# Mutating a nanobody against a DUF1292 protein

The starting design is a nanobody (VHH) for which modelling finds no reliable placement on its target, a DUF1292 domain-containing protein from Bacillota. The target chain shown may be a single domain of that protein.

Target sequence: MDFKSVLPGVKIVKEDETGKEEELFISQNDKIIVETLNGRKIKGDFMQIEYARYTEEDDIVFVHKDENGENEGIPFDTIADICKL

Starting nanobody: EVQLVESGGGVVQPGGSLRLSCAASGFAVNTFSMYWYRQAAGIERELIASIFRNGRTYYVDSVKGRFTISRDNSENTMYLQMNSLRAEDTGLYYCAAWDIENESESTPDYWGQGTLVTVSS

Co-folded model of the target and the binder:
Amino acid sequence: MDFKSVLPGVKIVKEDETGKEEELFISQNDKIIVETLNGRKIKGDFMQIEYARYTEEDDIVFVHKDENGENEGIPFDTIADICKL
Amino acid sequence: EVQLVESGGGVVQPGGSLRLSCAASGFAVNTFSMYWYRQAAGIERELIASIFRNGRTYYVDSVKGRFTISRDNSENTMYLQMNSLRAEDTGLYYCAAWDIENESESTPDYWGQGTLVTVSS
């Protein structure tokens, strides 16, 4: 068996309005769009999730933004949806 | 062609109720994120409520508990039930929609014409 590439990734379980669950798999550098509760669209490359382990802080999704090439951390509780492009 | 048409605005007393409708065409209402914005005189348009493609909702603090956003997929219509109305709720109410696959980055892609709500004693 030969490894061609190895990238970190995450599984996000999403729930639709009927309660049906959907699984979303995002690997590092996948192009994503993050929609925030306050109506922002953030397009970029998925970098990582920074997990809160010992605090009441939220997990943070980090995105390398297409718009300006800057990195932005988006608290998970402010995210309405994430889609892979 | 995507179109959004608001209706249901009018004049109401403080403490009263109104139900706004946003009839959509050119897309199914459950495939876009949809929003209600309001604009008071001399103020920029502000987001007040959202309903997302997954059915999750969001409200700004000033309307939370008084307003309810919903949609009826069979009628292809989004609603805003407004209860316990106050003078500060007076303004022009817009529905808006966002197509995740559109390249627009900062504001909803589609807007209605607005419907006027006046709360006066």

Every structure and every effect on binding described here is a computed judgement of a predicted interface, with nothing measured. Each mutant is built on and compared with the baseline, the best design so far. Numbering runs sequentially along each chain rather than by an antibody scheme, and residues belong to the nanobody unless marked as the target's.

## 1. Phenylalanine in place of Trp98

Trp98 lies in CDR3, the third binding loop, and the uncertain starting pose leaves its contacts unknown. As a result of putting phenylalanine here, predicted affinity increases.

The nanobody now takes a definite position, with Phe98 against target Glu35, Arg40 and Lys41. An aromatic ring can rest on the carbon stems of charged side chains, and the smaller ring probably fits where tryptophan is too bulky. This mutant becomes the baseline.

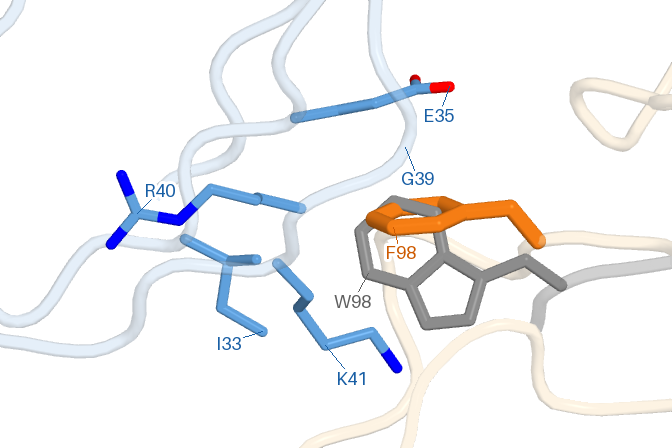
Phenylalanine (orange) in place of Trp98 (gray), with target residues including Glu35, Arg40 and Lys41 in blue. In every panel, a dashed line is a polar contact in that particular model; the discussion ignores those that don't recur across predictions.

## 2. Glutamate in place of Ser106

Ser106 in CDR3 only grazes target Lys41. The model estimates that glutamate here leaves binding about the same.

Glu106 also just brushes that lysine and forms no salt bridge. Opposite charges seem to offer little without a close approach. The baseline keeps serine.

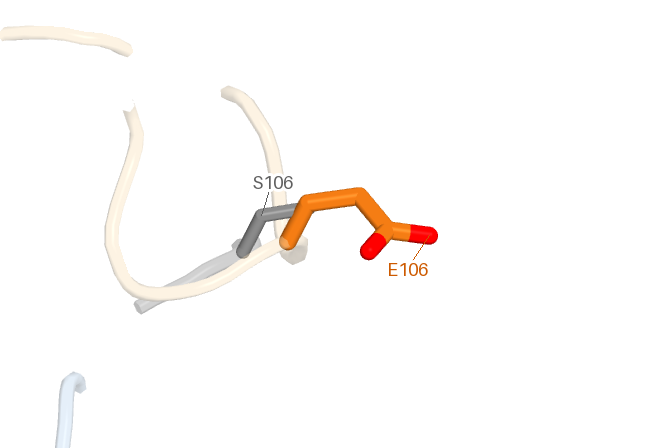
Glutamate in place of Ser106, with no target residue near enough to draw.

## 3. Tyrosine in place of Asn54

Asn54 in CDR2 rests against target Asp16. For the tyrosine variant, computed affinity declines.

Tyr54 is well connected: it hydrogen-bonds to target Lys14 and Glu22, lies against target Lys14, Asp16 and Asp81, and makes a backbone-to-backbone hydrogen bond with target Glu17. Arg56 also meets target Leu37. However, Ser50 loses its hydrogen bond to that leucine's backbone, Phe98 leaves target Arg40, and Glu103 leaves target Leu85. Accommodating the ring may cost more across the interface than it gains locally, so Asn54 stays.

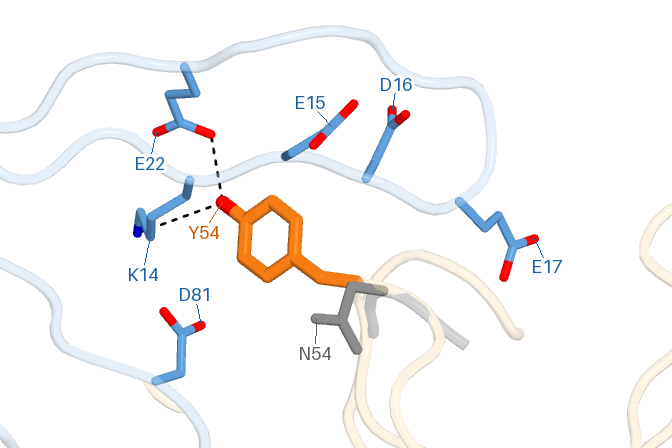
Tyrosine in place of Asn54, with target Lys14, Asp16, Glu17, Glu22 and Asp81.

## 4. Serine in place of Asn30

Asn30 in CDR1 makes glancing contact with target Glu17. With serine in its place, predicted affinity holds.

The shorter side chain has no consistent partner, which suggests that the original contact contributes little. The baseline is unchanged.

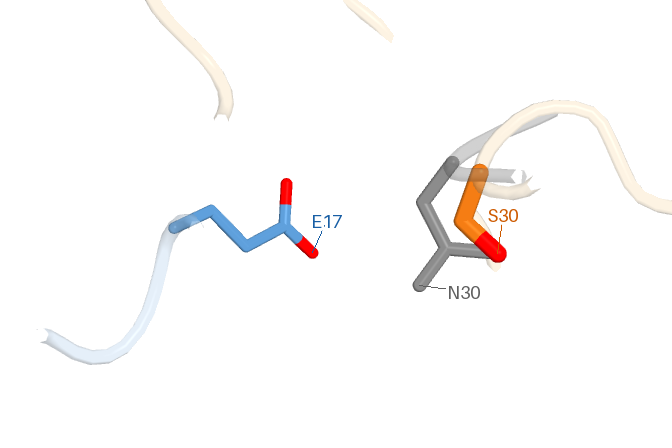
Serine in place of Asn30, with target Glu17.

## 5. Tyrosine in place of Asn102

Asn102 in CDR3 hydrogen-bonds through its backbone to target Lys41. The model estimates that tyrosine here diminishes binding.

The backbone bond survives, but Ser50 loses its bond to target Leu37, Ile100 parts from target Ile82, and Glu103 parts from target Leu85. The large ring may disturb how the loop sits, with effects well beyond the mutated residue. Asn102 is retained.

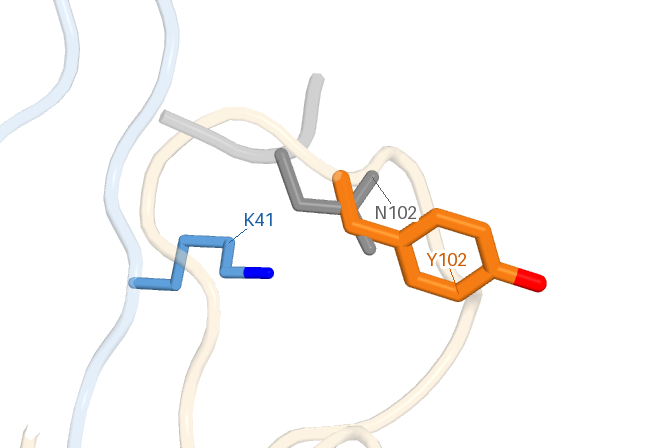
Tyrosine in place of Asn102, with target Lys41.

## 6. Glutamine in place of Ser106

Ser106, on the fringe of target Lys41, now gives way to a longer, neutral side chain. For the glutamine variant, modelled affinity holds steady.

Gln106 makes the same marginal contact. Serine, glutamate and glutamine all fare alike, so this position appears tolerant of polar residues. Serine remains.

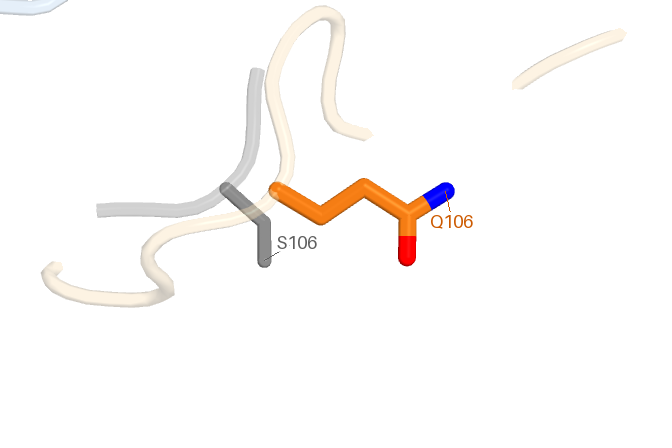
Glutamine in place of Ser106, with no target residue within drawing range.

## 7. Threonine in place of Tyr35

Tyr35 in CDR1 hydrogen-bonds to target Glu35 and lies against target Gly39. As a result of the change to threonine, predicted affinity decreases.

The nanobody can no longer be placed with confidence. Threonine also carries a hydroxyl, but probably cannot reach the glutamate or fill the space left by the ring. The baseline keeps Tyr35.

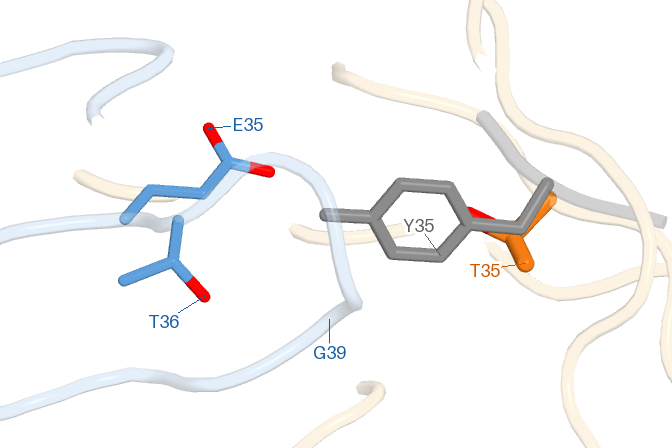
Threonine in place of Tyr35, with target Glu35, Thr36 and Gly39.

## 8. Glutamate in place of Pro108

Pro108 in CDR3 has no persistent contact with the target. The model estimates that glutamate here boosts binding.

Glu108 has no steady partner either, so the contact changes lie elsewhere. Arg56 meets target Leu37, Tyr58 meets target Asn38, and Phe98 trades target Arg40 for target Ile33. Meanwhile Tyr35 leaves target Gly39, and Ser50 loses its bond to target Leu37. Removing proline's backbone constraint may let the loop settle better, though the contacts do not establish a cause. Glu108 joins the baseline.

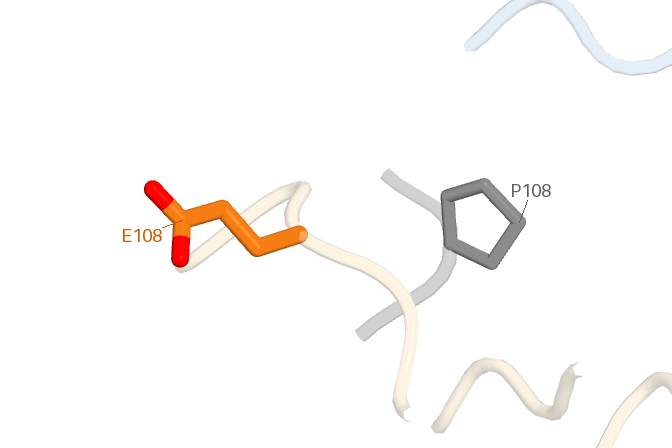
Glutamate in place of Pro108, with the old binder overlaid on the new pose and no target residue close enough to show.

## 9. Asparagine in place of Asp109

Asp109 in CDR3 forms a salt bridge with target Lys41. For the asparagine variant, predicted affinity holds steady.

Asn109 hydrogen-bonds to the same lysine, while Phe98 loses contact with target Glu35. A neutral polar partner apparently serves about as well as a charged one here. Asp109 stays.

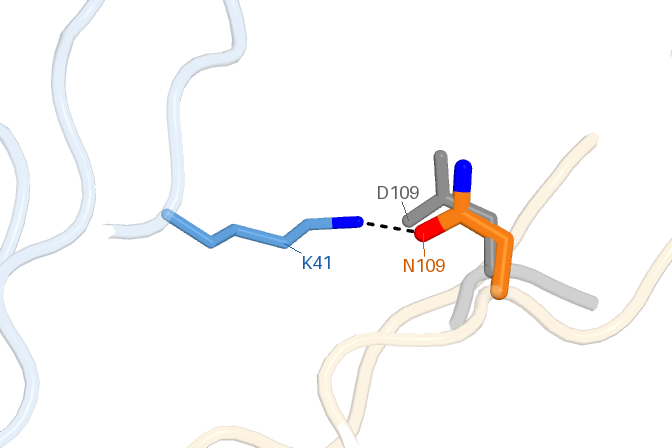
Asparagine in place of Asp109, with target Lys41.

## 10. Glutamine in place of Phe98

Phe98 now nestles against target Ile33, Glu35 and Lys41. As a result of the change to glutamine, computed affinity decreases sharply.

Gln98 keeps only the lysine contact. The Asp99 backbone gains a hydrogen bond to target Lys41 and Ile100 reaches target Glu35, but Ile100 leaves target Asp81 and Ile82, and Asn54 leaves target Asp16. A flexible amide is probably a poor substitute for a flat, nonpolar ring at this spot. Phe98 is retained.

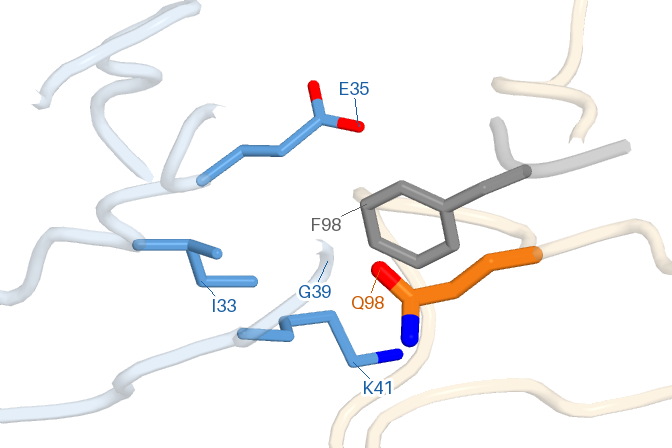
Glutamine in place of Phe98, with target Ile33, Glu35, Gly39 and Lys41.

## 11. Aspartate in place of Tyr35, glutamine in place of Arg56, arginine in place of Thr107

Tyr35 hydrogen-bonds to target Glu35, Arg56 in CDR2 leans on target Leu37, and Thr107 in CDR3 touches target Lys41 and Lys43. The model estimates that these mutations together greatly diminish binding.

No dependable pose emerges. Charge repulsion is plausible, since Asp35 would face a glutamate and Arg107 would face lysines, but the individual effects cannot be separated. None is carried forward.

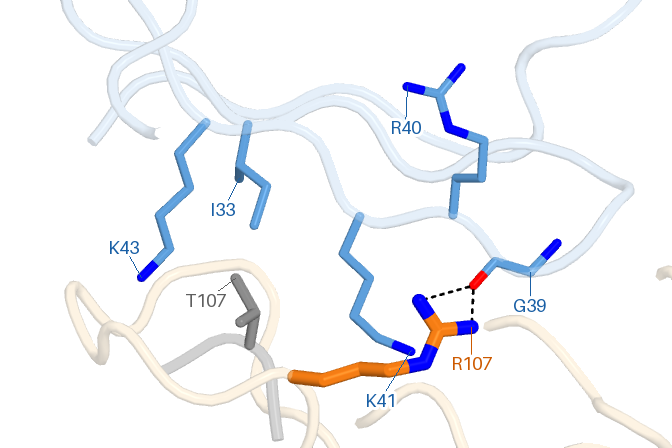
Arginine in place of Thr107, with target residues including Arg40, Lys41 and Lys43.

## 12. Methionine in place of Ser50, valine in place of Tyr58, alanine in place of Glu103

In CDR2, Ser50 skims target Leu37, and Tyr58 lies against target Leu37 and Asn38. Glu103 in CDR3 has no stable contact in this baseline. For the combined variant, predicted affinity improves.

Met50 rests on target Asn38 and Val58 on target Leu37. Ala103 tucks against target Ile33 and Leu85, and its backbone hydrogen-bonds to target Lys43. Ser104 also reaches target Leu85, and the Thr107 backbone bonds to target Lys41. In exchange, Leu47 leaves target Asn38, Phe98 leaves target Ile33, and Ile100 leaves target Ile82.

Alanine plausibly suits its nonpolar neighbours better than glutamate does, and methionine offers more reach than serine, but the gain can be credited only to the set. All three enter the baseline.

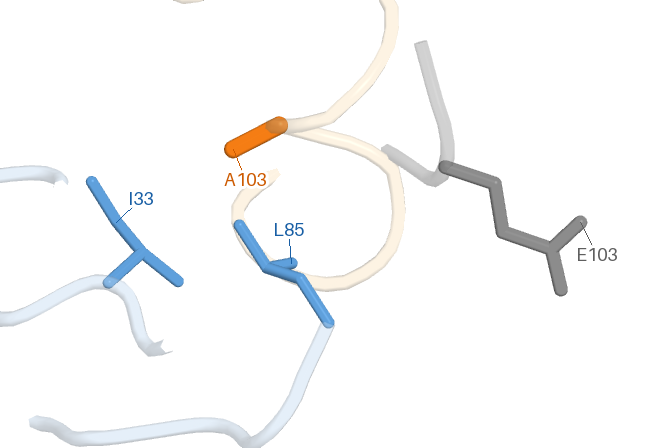
Alanine in place of Glu103, with target Ile33 and Leu85 and the old binder overlaid on the new pose.

## 13. Serine in place of Asn54, aspartate in place of both Ala103 and Ser104

Asn54 touches target Asp16, Ala103 engages target Ile33, Lys43 and Leu85, and Ser104 shares that leucine. As a result of these mutations, expected affinity decreases steeply.

The pose becomes uncertain. Pressing adjacent carboxylates against a hydrophobic patch is likely to be costly, because they must shed water, although the change at position 54 may also contribute. The baseline stands.

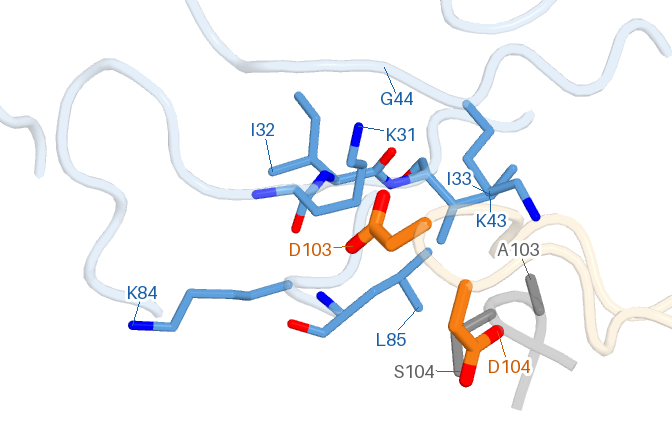
Aspartate in place of Ala103 and Ser104, overlaid on the earlier pose, with target residues including Ile33, Lys43 and Leu85.

## 14. Tryptophan in place of Val58

Val58 sits against target Leu37. The model estimates that tryptophan here diminishes binding.

Trp58 covers both target Leu37 and Asn38, and Met50 gains contact with target Gly39. These added contacts do not explain the decline, and they show that touching more of the target need not mean a better prediction. Val58 stays.

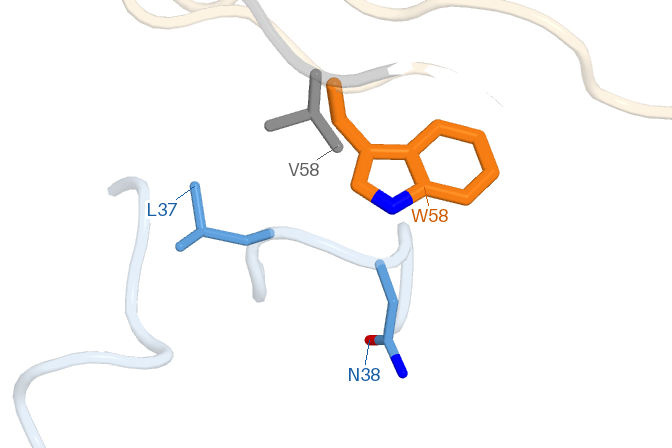
Tryptophan in place of Val58, with target Leu37 and Asn38.

## 15. Asparagine in place of Asp109, on the updated baseline

Asp109 still forms its salt bridge with target Lys41. For this asparagine variant, computed affinity again holds steady.

A hydrogen bond replaces the salt bridge as before. The same result in two backgrounds strengthens the inference that the charge is dispensable. The baseline keeps aspartate.

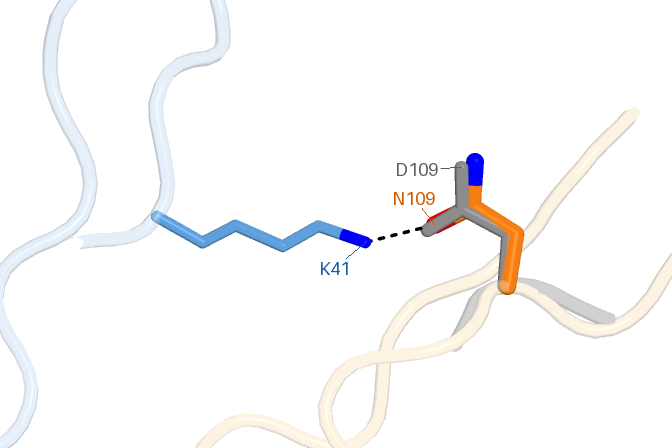
Asparagine in place of Asp109, shown with target Lys41.

## 16. Arginine in place of Phe98

Phe98 lies against target Glu35 and Lys41. As a result of the change to arginine, predicted affinity decreases greatly.

The model finds no convincing placement. Arginine could in principle pair with the glutamate, but it would also bring positive charge beside the lysine. Together with tryptophan and glutamine, it points to a preference for a compact, nonpolar ring. Phe98 remains.

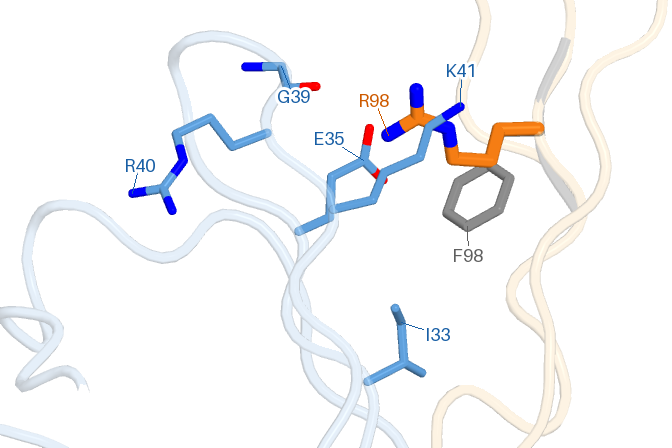
Arginine in place of Phe98, overlaid on the earlier pose, with target residues including Ile33, Glu35 and Lys41.

## 17. Histidine in place of Asn54, glutamine in place of Phe98, isoleucine in place of Thr107

Asn54 meets target Asp16, Phe98 meets target Glu35 and Lys41, and the Thr107 backbone bonds to that lysine. The model estimates that this combination severely diminishes binding.

The pose is too uncertain to assign contacts. Gln98 alone is very unfavorable in mutant 10 and could account for the loss, so little can be concluded about the other two mutations. All three are set aside.

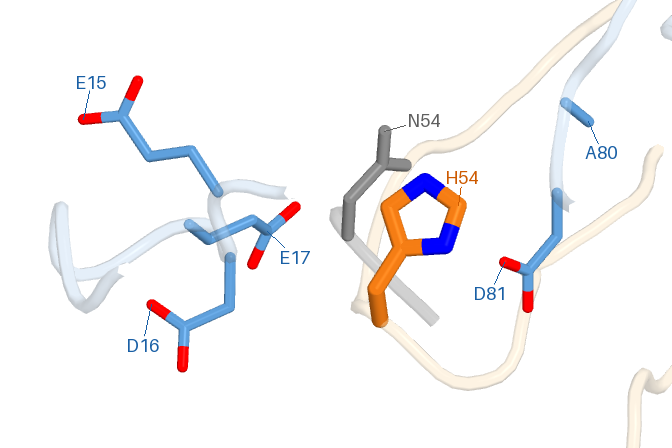
Histidine in place of Asn54, with target residues including Asp16, Glu17 and Asp81.

## 18. Arginine in place of Ser33

Ser33 in CDR1 hydrogen-bonds to target Glu35. For the arginine variant, modelled affinity declines sharply.

Arg33 forms salt bridges with target Glu35 and Asp81, but the nanobody shifts. New packing appears between Tyr35 and target Glu35 and between Leu47 and target Leu37. Met50 moves from target Asn38 to target Ala80, and Phe52 loses its hold on target Glu35 and Leu37. The long side chain probably forces a poorer overall fit despite its complementary charge. Ser33 is retained.

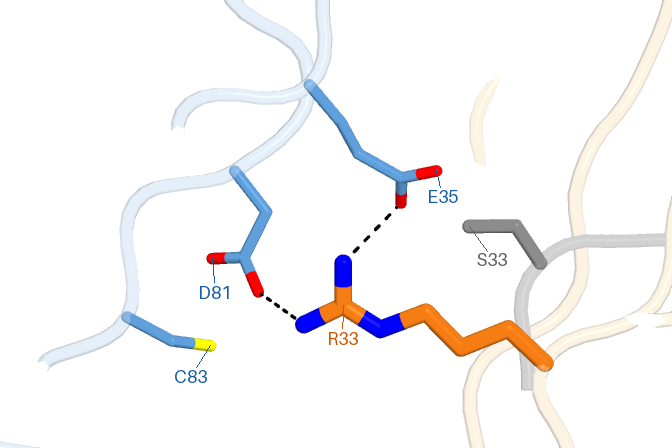
Arginine in place of Ser33, with target Glu35, Asp81 and Cys83.

## 19. Aspartate in place of Asn54

Asn54 rests on target Asp16. With aspartate in its place, predicted affinity holds.

Asp54 keeps that contact despite the like charges. Arg56 leaves target Leu37 and hydrogen-bonds to the backbone of target Ile79 and Ala80, which may offset any repulsion. Given the result with tyrosine, size may matter more than charge here. The baseline is unchanged.

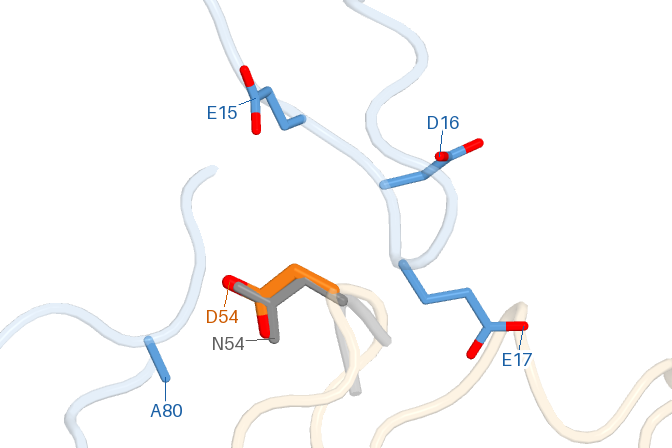
Aspartate in place of Asn54, with target Glu15, Asp16, Glu17 and Ala80.

## The best design and what the target wants

Mutant 12 is the best of the series, with predicted binding far better than the start. It carries phenylalanine in place of Trp98, glutamate in place of Pro108, methionine in place of Ser50, valine in place of Tyr58 and alanine in place of Glu103, and its interface is modelled with confidence.

Final sequence: EVQLVESGGGVVQPGGSLRLSCAASGFAVNTFSMYWYRQAAGIERELIAMIFRNGRTVYVDSVKGRFTISRDNSENTMYLQMNSLRAEDTGLYYCAAFDIENASESTEDYWGQGTLVTVSS

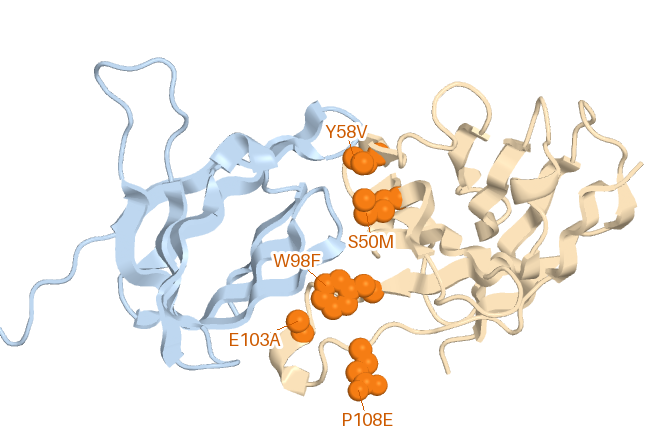
The whole final complex, with the target in pale blue, the binder in pale orange and the side chains that differ from the start as orange spheres.

The predictions favor a binder that fits closely around target Glu35 and Lys41, both on strands. The glutamate takes hydrogen bonds from a small hydroxyl residue at position 33 and a tyrosine at 35, while phenylalanine at 98 lies against both target residues. The lysine also bonds to the backbone at 107 and to a polar side chain at 109, where aspartate and asparagine do about equally well.

Around this core, the favored design uses modest nonpolar side chains: Ala103 on target Ile33 and Leu85, Val58 on target Leu37, and Met50 on target Asn38, a trio supported as a group. Glutamate is preferred to proline at 108, apparently for indirect reasons. Phe52 and Ile100 add packing, and salt bridges join Arg53 to target Asp81 and framework Arg71 to target Glu17, though no mutant tests these positions.

Positions 30 and 106 tolerate the polar changes tried, and position 54 accepts asparagine or aspartate. The predictions disfavor bulky replacements at 33, 54, 58 and 102, a short side chain at 35, tryptophan or polar residues at 98, and probably acidic residues at 103 and 104. Above all, they favor preserving the overall fit over adding a local contact or salt bridge that disturbs it.